# Antibody Fv against a Faecalibacterium phage tail assembly protein

An aspartate on one helix of this phage tail assembly protein from Faecalibacterium sits among several antibody side chains, on a site made of helices, loops and strands. All structures and binding effects here are computed, and none is measured.

Target, possibly a single domain: MEDKKLTLAPEVEEPETAEDTNELYIKFAKPYTFGDKTYTGIDLSGLEDVNGAVLKEAGRVVQKLNKGINPATVEMTMEYAVYMAHHVTNLPSDFFWGLRAPDLVSVKGAVVGFLYGGDGED

Starting Fv: VH: EVQLVESGGGLVQPGGSLRLSCAASGFTISIGNMHWVRQAPGKGLEWVASIRISKNERYYADSVKGRFTISADTSKNTAYLQMNSLRAEDTAVYYCARDEYFMSMAYWGQGTLVTVSS VL: DIQMTQSPSSLSASVGDRVTITCRASQSIGSALAWYQQKPGKAPKLLIYSASRRASGVPSRFSGSRSGTDFTLTISSLQPEDFATYYCQQYVDYPLTFGQGTKVEIK

The two are predicted to dock like this:
Amino acid sequence: MEDKKLTLAPEVEEPETAEDTNELYIKFAKPYTFGDKTYTGIDLSGLEDVNGAVLKEAGRVVQKLNKGINPATVEMTMEYAVYMAHHVTNLPSDFFWGLRAPDLVSVKGAVVGFLYGGDGED
Amino acid sequence: EVQLVESGGGLVQPGGSLRLSCAASGFTISIGNMHWVRQAPGKGLEWVASIRISKNERYYADSVKGRFTISADTSKNTAYLQMNSLRAEDTAVYYCARDEYFMSMAYWGQGTLVTVSS
Amino acid sequence: DIQMTQSPSSLSASVGDRVTITCRASQSIGSALAWYQQKPGKAPKLLIYSASRRASGVPSRFSGSRSGTDFTLTISSLQPEDFATYYCQQYVDYPLTFGQGTKVEIK
């Protein structure tokens, strides 16, 4: 029902240049197999549709999973980034925890950069 | 406190219809996934249907495709399972469940019994 | 579809025993596996997610492990309240599937 597409910068040209300008598409360094499917990357563009209710829920879940975490640091944790990536892709968190470290770091960078570094055009 | 309360079960004849409700409190159902899982008497757990409410993405077990419809009303914070063309093998306790740990079902209602019998 | 095969279907044990239940996936599921406990007349309760992580409030005597497509739930010292049926469940892809269950009975 809700359109997952926010019209931030979508009307661009060719598929290749569109992929190059889509900072919310994360290309993996090597193909990644999860279950019986192989992924060359994932699309985090659903972050454009995230609202305050989702952010609040992410914070609640991270604090529940990490007893004793300093609340001021929640939004910078890997767990928070994985929650956000899970929310927008509907892939289980195990998908993200199984990524090679550089790919997971790229996912976190995209989430943090989108939510706190700009309006999703970074 | 997260709570899920199912209702709408009962006795129904084969070929009949029934609508189950799952009223949620303590969270907003538009975030994450809601599930229906059933358990026939003396049997194990069988996944029935799931909905990703924010995108209206719906998933069904092969045994119920075309007969059951999962839906949600976010204004009432309630998920539904419309069951049509019911068969004796649909007799079960129906649970609604919510994932919190990204597909593992952390919260369950207490279930509602559906009996399909002549 | 991913089939989950549990063994044994039932077992009897004494309080204090170490109990092991296994679950095999028909294909790779990574660590996307949950264990549930269900007592008679009650809804299932999440025990373990991600193959080895305990859900909130679950006693430390419950543990999970993975070796390839084989998953194990261990109760290190069985307590009277652990009499229940245990189910594994994969959540890597739809259709979501459960094992057929393992009933644990107290001798």

Numbering is sequential along each chain. Binder residues are marked HC (heavy chain) or LC (light chain), and all others are the target's. Each round is compared with the current lead, initially the starting Fv.

## Around Asp94

Round 1 puts glutamine in place of LC Ala32 (CDR-L1). In this model, the swap leaves the binder far worse at binding. Alanine rests against Asp94, while the variant has no reliable placement. A longer side chain may not fit here.

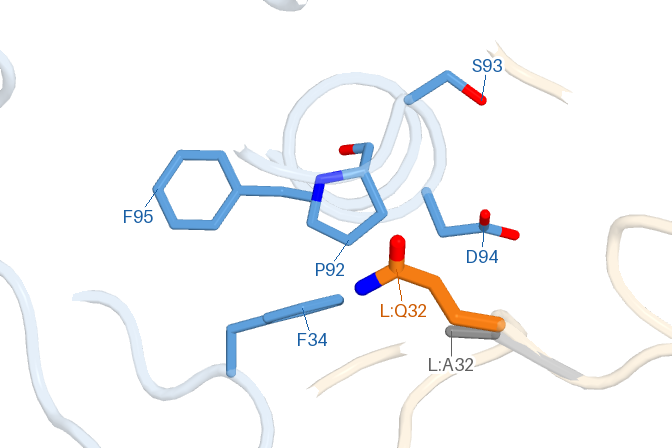
Glutamine in place of LC Ala32, overlaid on the earlier pose near Pro92 and Asp94, with the old side chain gray, the new one orange and target residues blue. Dashes in these pictures mark polar contacts in a single prediction; some don't hold up in repeat predictions, and the text doesn't count them.

Round 2 puts leucine in place of HC Phe102 (CDR-H3), and arginine in place of both LC Gln27 (CDR-L1) and LC Ser50 (CDR-L2). Following these swaps, predicted binding is greatly reduced. The phenylalanine lies against Tyr83, His86 and Ser93, the glutamine hydrogen-bonds to Asp36, and the serine to Asp94. Arginine could pair with either aspartate, but no dependable complex emerges, and the swaps cannot be judged separately.

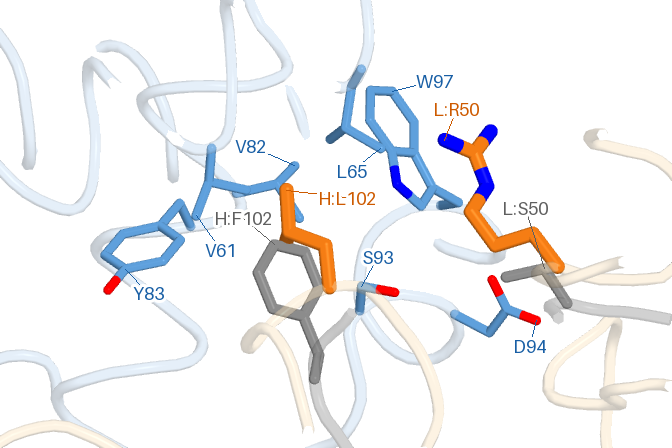
Leucine in place of HC Phe102 and arginine in place of LC Ser50, with Tyr83, Ser93 and Asp94.

Round 3 puts serine in place of HC Asn33 (CDR-H1), isoleucine in place of LC Ala32 and leucine in place of LC Val92 (CDR-L3). The variant's predicted affinity decreases sharply. The original residues hydrogen-bond to Asn90, touch Asp94 and pack against Phe34, respectively. The new pose is uncertain, though crowding at LC position 32 would fit round 1.

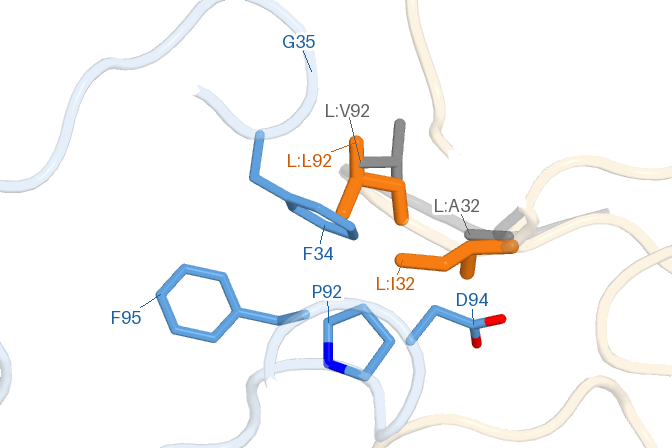
Isoleucine in place of LC Ala32 and leucine in place of LC Val92, overlaid on the earlier pose near Phe34 and Asp94.

Round 4 puts alanine in place of LC Ser50. Put simply, the binder is expected to stick far less tightly. Only a hydroxyl is removed, yet the model cannot settle on a pose, suggesting that its hydrogen bond to Asp94 matters.

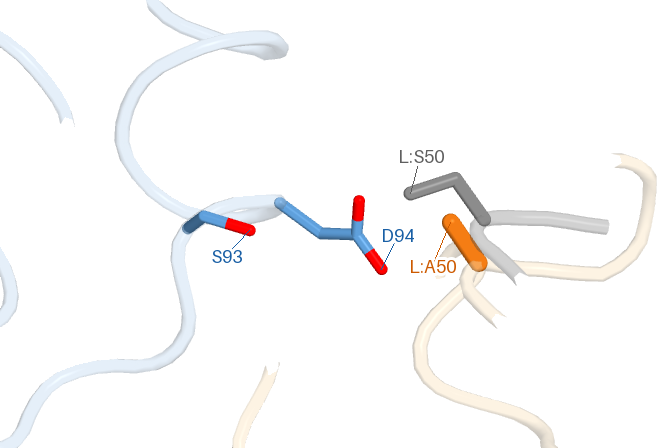
Alanine in place of LC Ser50, with Ser93 and Asp94.

Round 5 puts valine in place of LC Tyr91 (CDR-L3). The variant's modelled binding falls far short of the current lead's. Tyrosine covers Pro92 and Asp94 and hydrogen-bonds to the aspartate. Valine has neither the reach nor the hydroxyl, which may explain why no trustworthy pose remains.

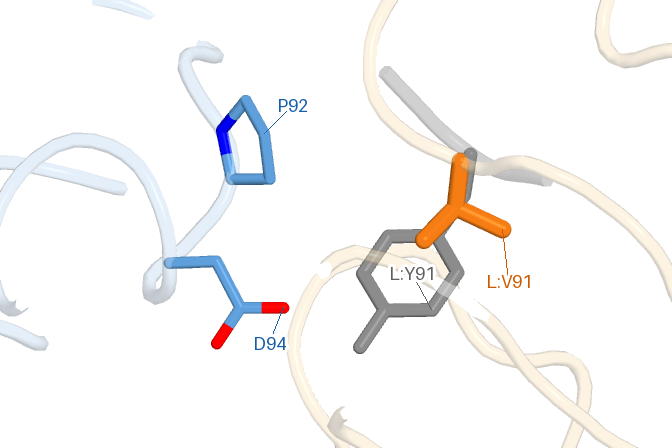
Valine in place of LC Tyr91, with Pro92 and Asp94.

## The heavy-chain loops and the helical face

Round 6 puts proline in place of HC Tyr101 (CDR-H3), phenylalanine in place of LC Val92 and tryptophan in place of LC Leu96 (CDR-L3). The predicted outcome is a large loss of binding. HC Tyr101 meets Leu65 and LC Val92 meets Phe34, while LC Leu96 has no lasting contact. With the variant's placement unresolved, a distorted loop and excess bulk are both possible causes.

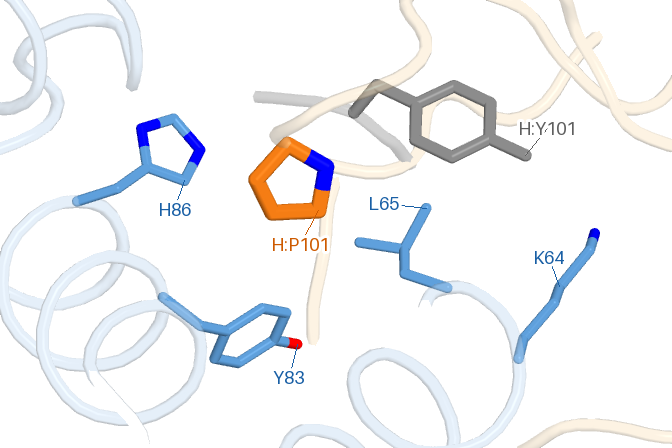
Proline in place of HC Tyr101, with Lys64, Leu65, Tyr83 and His86.

Round 7 puts leucine in place of HC Arg52 (CDR-H2). In this model, the binder appears much worse at binding. Arginine lies against Asn90 and hydrogen-bonds to the backbone of His87 and Val88, near the end of a helix where carbonyls tend to be exposed. Leucine cannot donate such bonds, a likely reason the pose becomes unreliable.

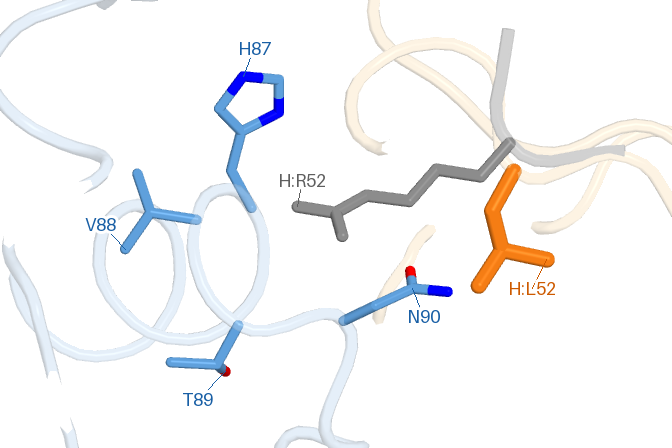
Leucine in place of HC Arg52, overlaid on the earlier pose near His87, Val88 and Asn90.

Round 8 puts valine in place of HC Ile31 (CDR-H1), proline in place of HC Asp99 and asparagine in place of HC Tyr107 (both CDR-H3). Following these swaps, predicted binding is essentially unaltered. Valine keeps the packing on Ala53, Val54 and Glu57 and adds a backbone hydrogen bond to His87. HC position 99 makes no stable contact either way, and HC position 107 loses its hydrogen bond to Lys64. These effects may be small or may cancel, and the swaps are not kept.

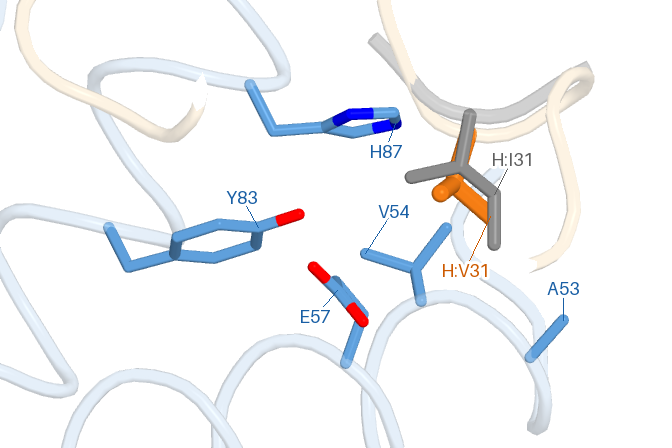
Valine in place of HC Ile31, with Ala53, Val54, Glu57 and His87.

Round 9 puts tryptophan in place of both HC Lys55 (CDR-H2) and LC Ala32, and phenylalanine in place of HC Tyr101. The variant's computed affinity drops steeply. It gives up the lysine's salt bridge to Asp49, adds bulk beside Asp94 and removes a hydroxyl from the ring that meets Leu65. Without a credible pose, the cause stays open.

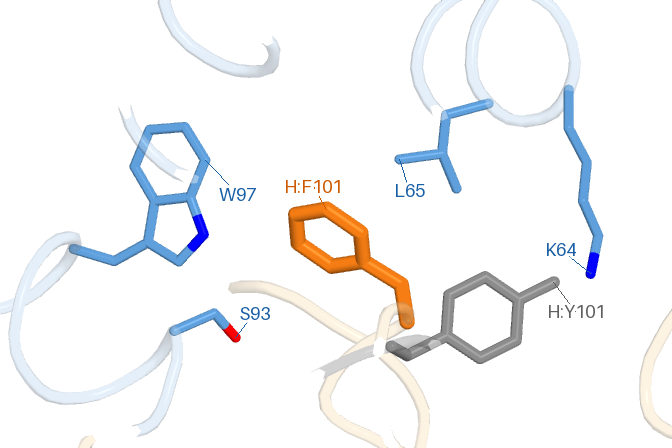
Phenylalanine in place of HC Tyr101, with Lys64, Leu65, Ser93 and Trp97.

Round 10 puts threonine in place of HC Arg52, leucine in place of HC Phe102 and valine in place of LC Ser31 (CDR-L1). The binder is predicted to hold on much less tightly, and its placement is unclear. Threonine is probably too short for arginine's backbone bonds, echoing round 7. Losing the ring against Tyr83 and His86, or the serine that grazes Asp94, could also contribute.

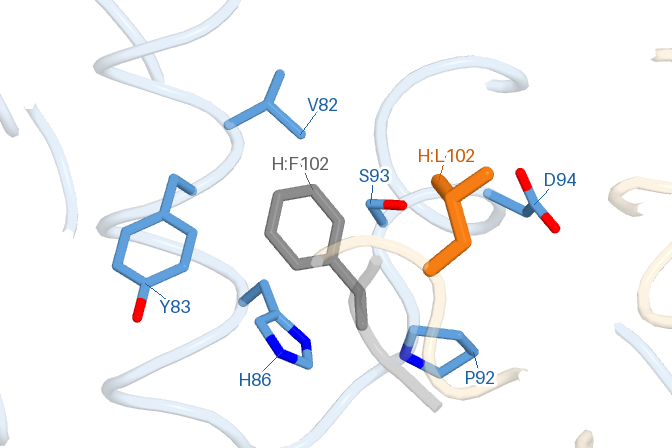
Leucine in place of HC Phe102, with Tyr83, His86 and Ser93.

## The Phe34 to Lys37 turn and the site's edges

Round 11 puts tyrosine in place of LC Val92. The variant's predicted binding outperforms the current lead's, and it becomes the lead. Valine only packs against Phe34. Tyrosine spreads over Phe34, Gly35 and Asp36, hydrogen-bonding to the backbone of Phe34 and Asp36 and to the Asp36 side chain. A ring with a polar tip seems well suited to this turn. Nearby, LC Ser28 gains packing and a hydrogen bond at Gly35, LC Asp93 no longer sits close to like-charged Asp36, and LC Ala32 leaves Asp94.

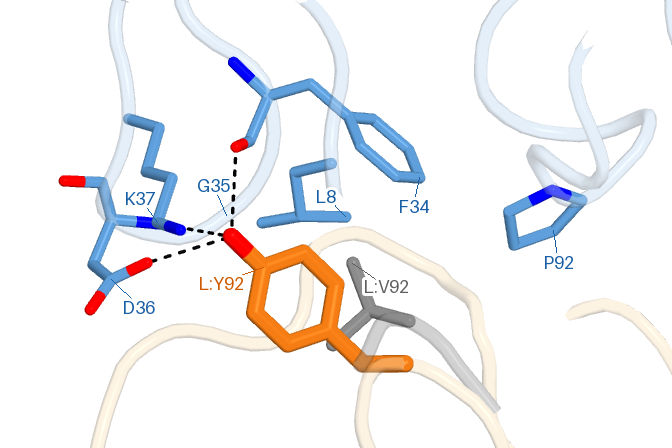
Tyrosine in place of LC Val92, with Phe34, Gly35, Asp36 and Lys37.

Round 12 puts glutamine in place of HC Tyr101, tyrosine in place of LC Gly30 (CDR-L1) and leucine in place of LC Tyr92. The modelled outcome is a large loss of binding. In this lead, HC Tyr101 reaches widely, packing on residues including Val61, Leu65 and Tyr83 and hydrogen-bonding to Glu79, Ser93 and Trp97. LC Gly30 just brushes Gly35. The variant has no firm pose, and removing the LC Tyr92 hydrogen bonds is only one plausible cause.

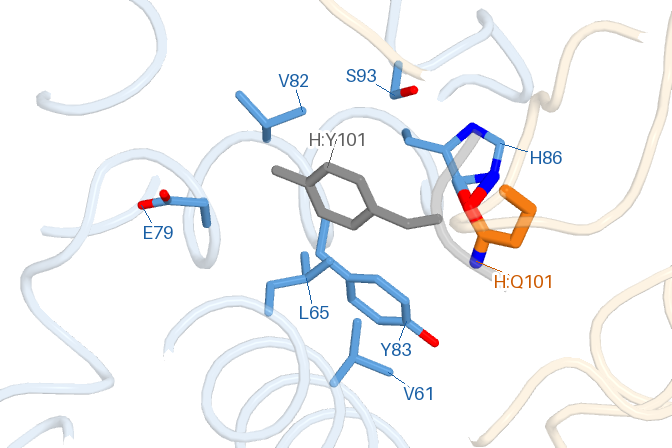
Glutamine in place of HC Tyr101, with Val61, Leu65, Glu79 and Tyr83.

Round 13 puts tryptophan in place of HC Ser54 (CDR-H2) and glutamate in place of LC Ala55 (CDR-L2). In this model, the binder appears better at binding, and both swaps carry forward. Serine scarcely reaches His87, whereas the broad indole lies across Gly46, Asp49, His87 and Val88. Glutamate turns a position with no steady contact into a salt bridge with Lys64. The HC Glu100 backbone also gains a hydrogen bond to His86. Either swap could account for the gain.

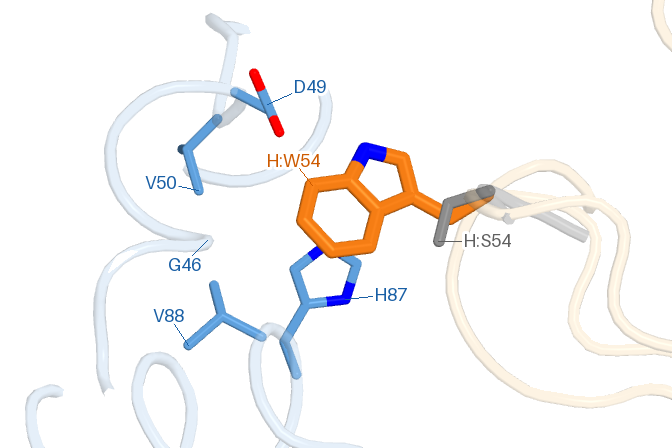
Tryptophan in place of HC Ser54, with Gly46, Asp49, His87 and Val88.

Round 14 puts tyrosine in place of LC Gly30, this time alone. Following the swap, predicted binding is greatly reduced. The ring adds packing on Phe34 and Gly35 and a hydrogen bond to the Gly35 backbone. However, HC Tyr101 loses its Glu79 packing and its side-chain bond to Trp97, along with a backbone bond to Ser93. The ring may shift the whole Fv, or the loop may need glycine's flexibility.

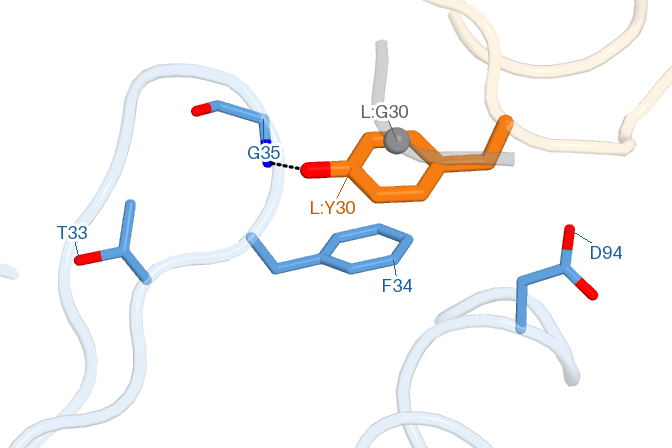
Tyrosine in place of LC Gly30, with Phe34 and Gly35.

Round 15 puts histidine in place of HC Gly32 (CDR-H1), alanine in place of HC Tyr101 and asparagine in place of LC Ser28 (CDR-L1). The variant's predicted affinity increases, and all three carry forward. Histidine packs against Glu57, where glycine has no regular partner. Alanine sheds most of tyrosine's contacts but still touches Tyr83, and its backbone hydrogen-bonds to His86 and Ser93. Asparagine stays against Gly35 without serine's hydrogen bond. Elsewhere, HC Trp54 gains Val50 and LC Asp93 gains a salt bridge to Lys37, while HC Glu100 loses Val61 and His86. No swap can be credited alone, but the HC position 101 ring seems dispensable here.

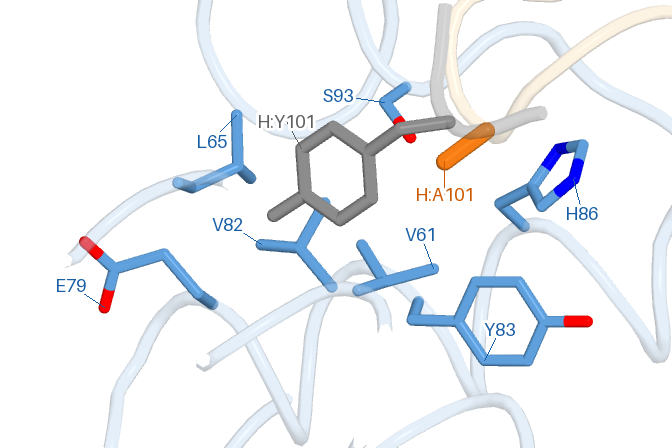
Alanine in place of HC Tyr101, with Tyr83, His86 and Ser93.

Round 16 puts serine in place of LC Asn28 and glutamine in place of LC Glu55. Put simply, the binder is expected to stick less tightly. Serine restores the Gly35 hydrogen bond, but neutral glutamine only grazes Lys64. HC Ala101 also loses its Ser93 bonds. The missing salt bridge is a plausible cause, though it is not tested alone.

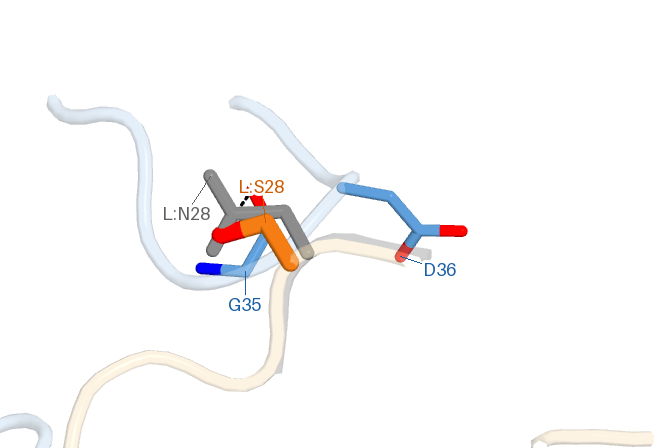
Serine in place of LC Asn28, with Gly35 and Asp36.

## The whole interface

The best design is the round 15 lead, predicted to bind far better than the start, with a confidently modelled interface. It carries HC His32, Trp54 and Ala101, and LC Asn28, Glu55 and Tyr92.

Final Fv: VH: EVQLVESGGGLVQPGGSLRLSCAASGFTISIHNMHWVRQAPGKGLEWVASIRIWKNERYYADSVKGRFTISADTSKNTAYLQMNSLRAEDTAVYYCARDEAFMSMAYWGQGTLVTVSS VL: DIQMTQSPSSLSASVGDRVTITCRASQNIGSALAWYQQKPGKAPKLLIYSASRRESGVPSRFSGSRSGTDFTLTISSLQPEDFATYYCQQYYDYPLTFGQGTKVEIK

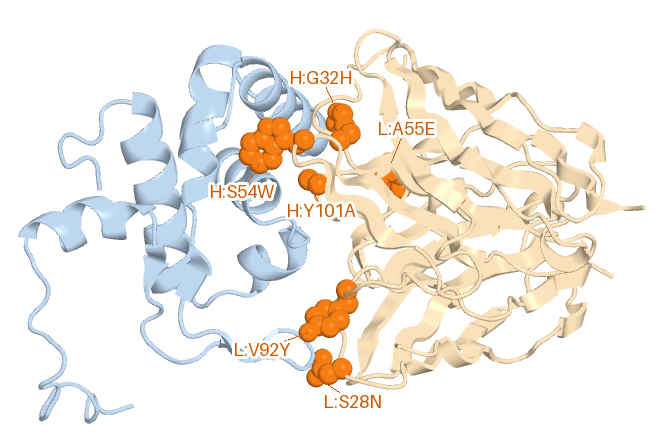
The final complex, with the target pale blue, the binder pale orange and side chains that differ from the start as orange spheres.

The predictions favor hydroxyls facing Asp94, from LC Ser50 and LC Tyr91, and a long hydrogen-bond donor, HC Arg52, at the His87 and Val88 backbone. The Phe34 to Asp36 turn suits tyrosine at LC position 92. Each of these preferences rests on a single swap.

Combined swaps give weaker support for a large aromatic at HC position 54, an acid at LC position 55 facing Lys64, histidine at HC position 32 and alanine at HC position 101. The best design also keeps HC Phe102 and HC Met103 against the His86 to Trp97 stretch, and salt bridges from HC Lys55 to Asp49, HC Glu100 to Arg60 and Lys64, and LC Asp93 to Lys37.

The predictions argue against enlarging LC Ala32, placing a tyrosine at LC position 30, or trading the polar groups of LC Ser50, LC Tyr91 and HC Arg52 for plain hydrocarbon.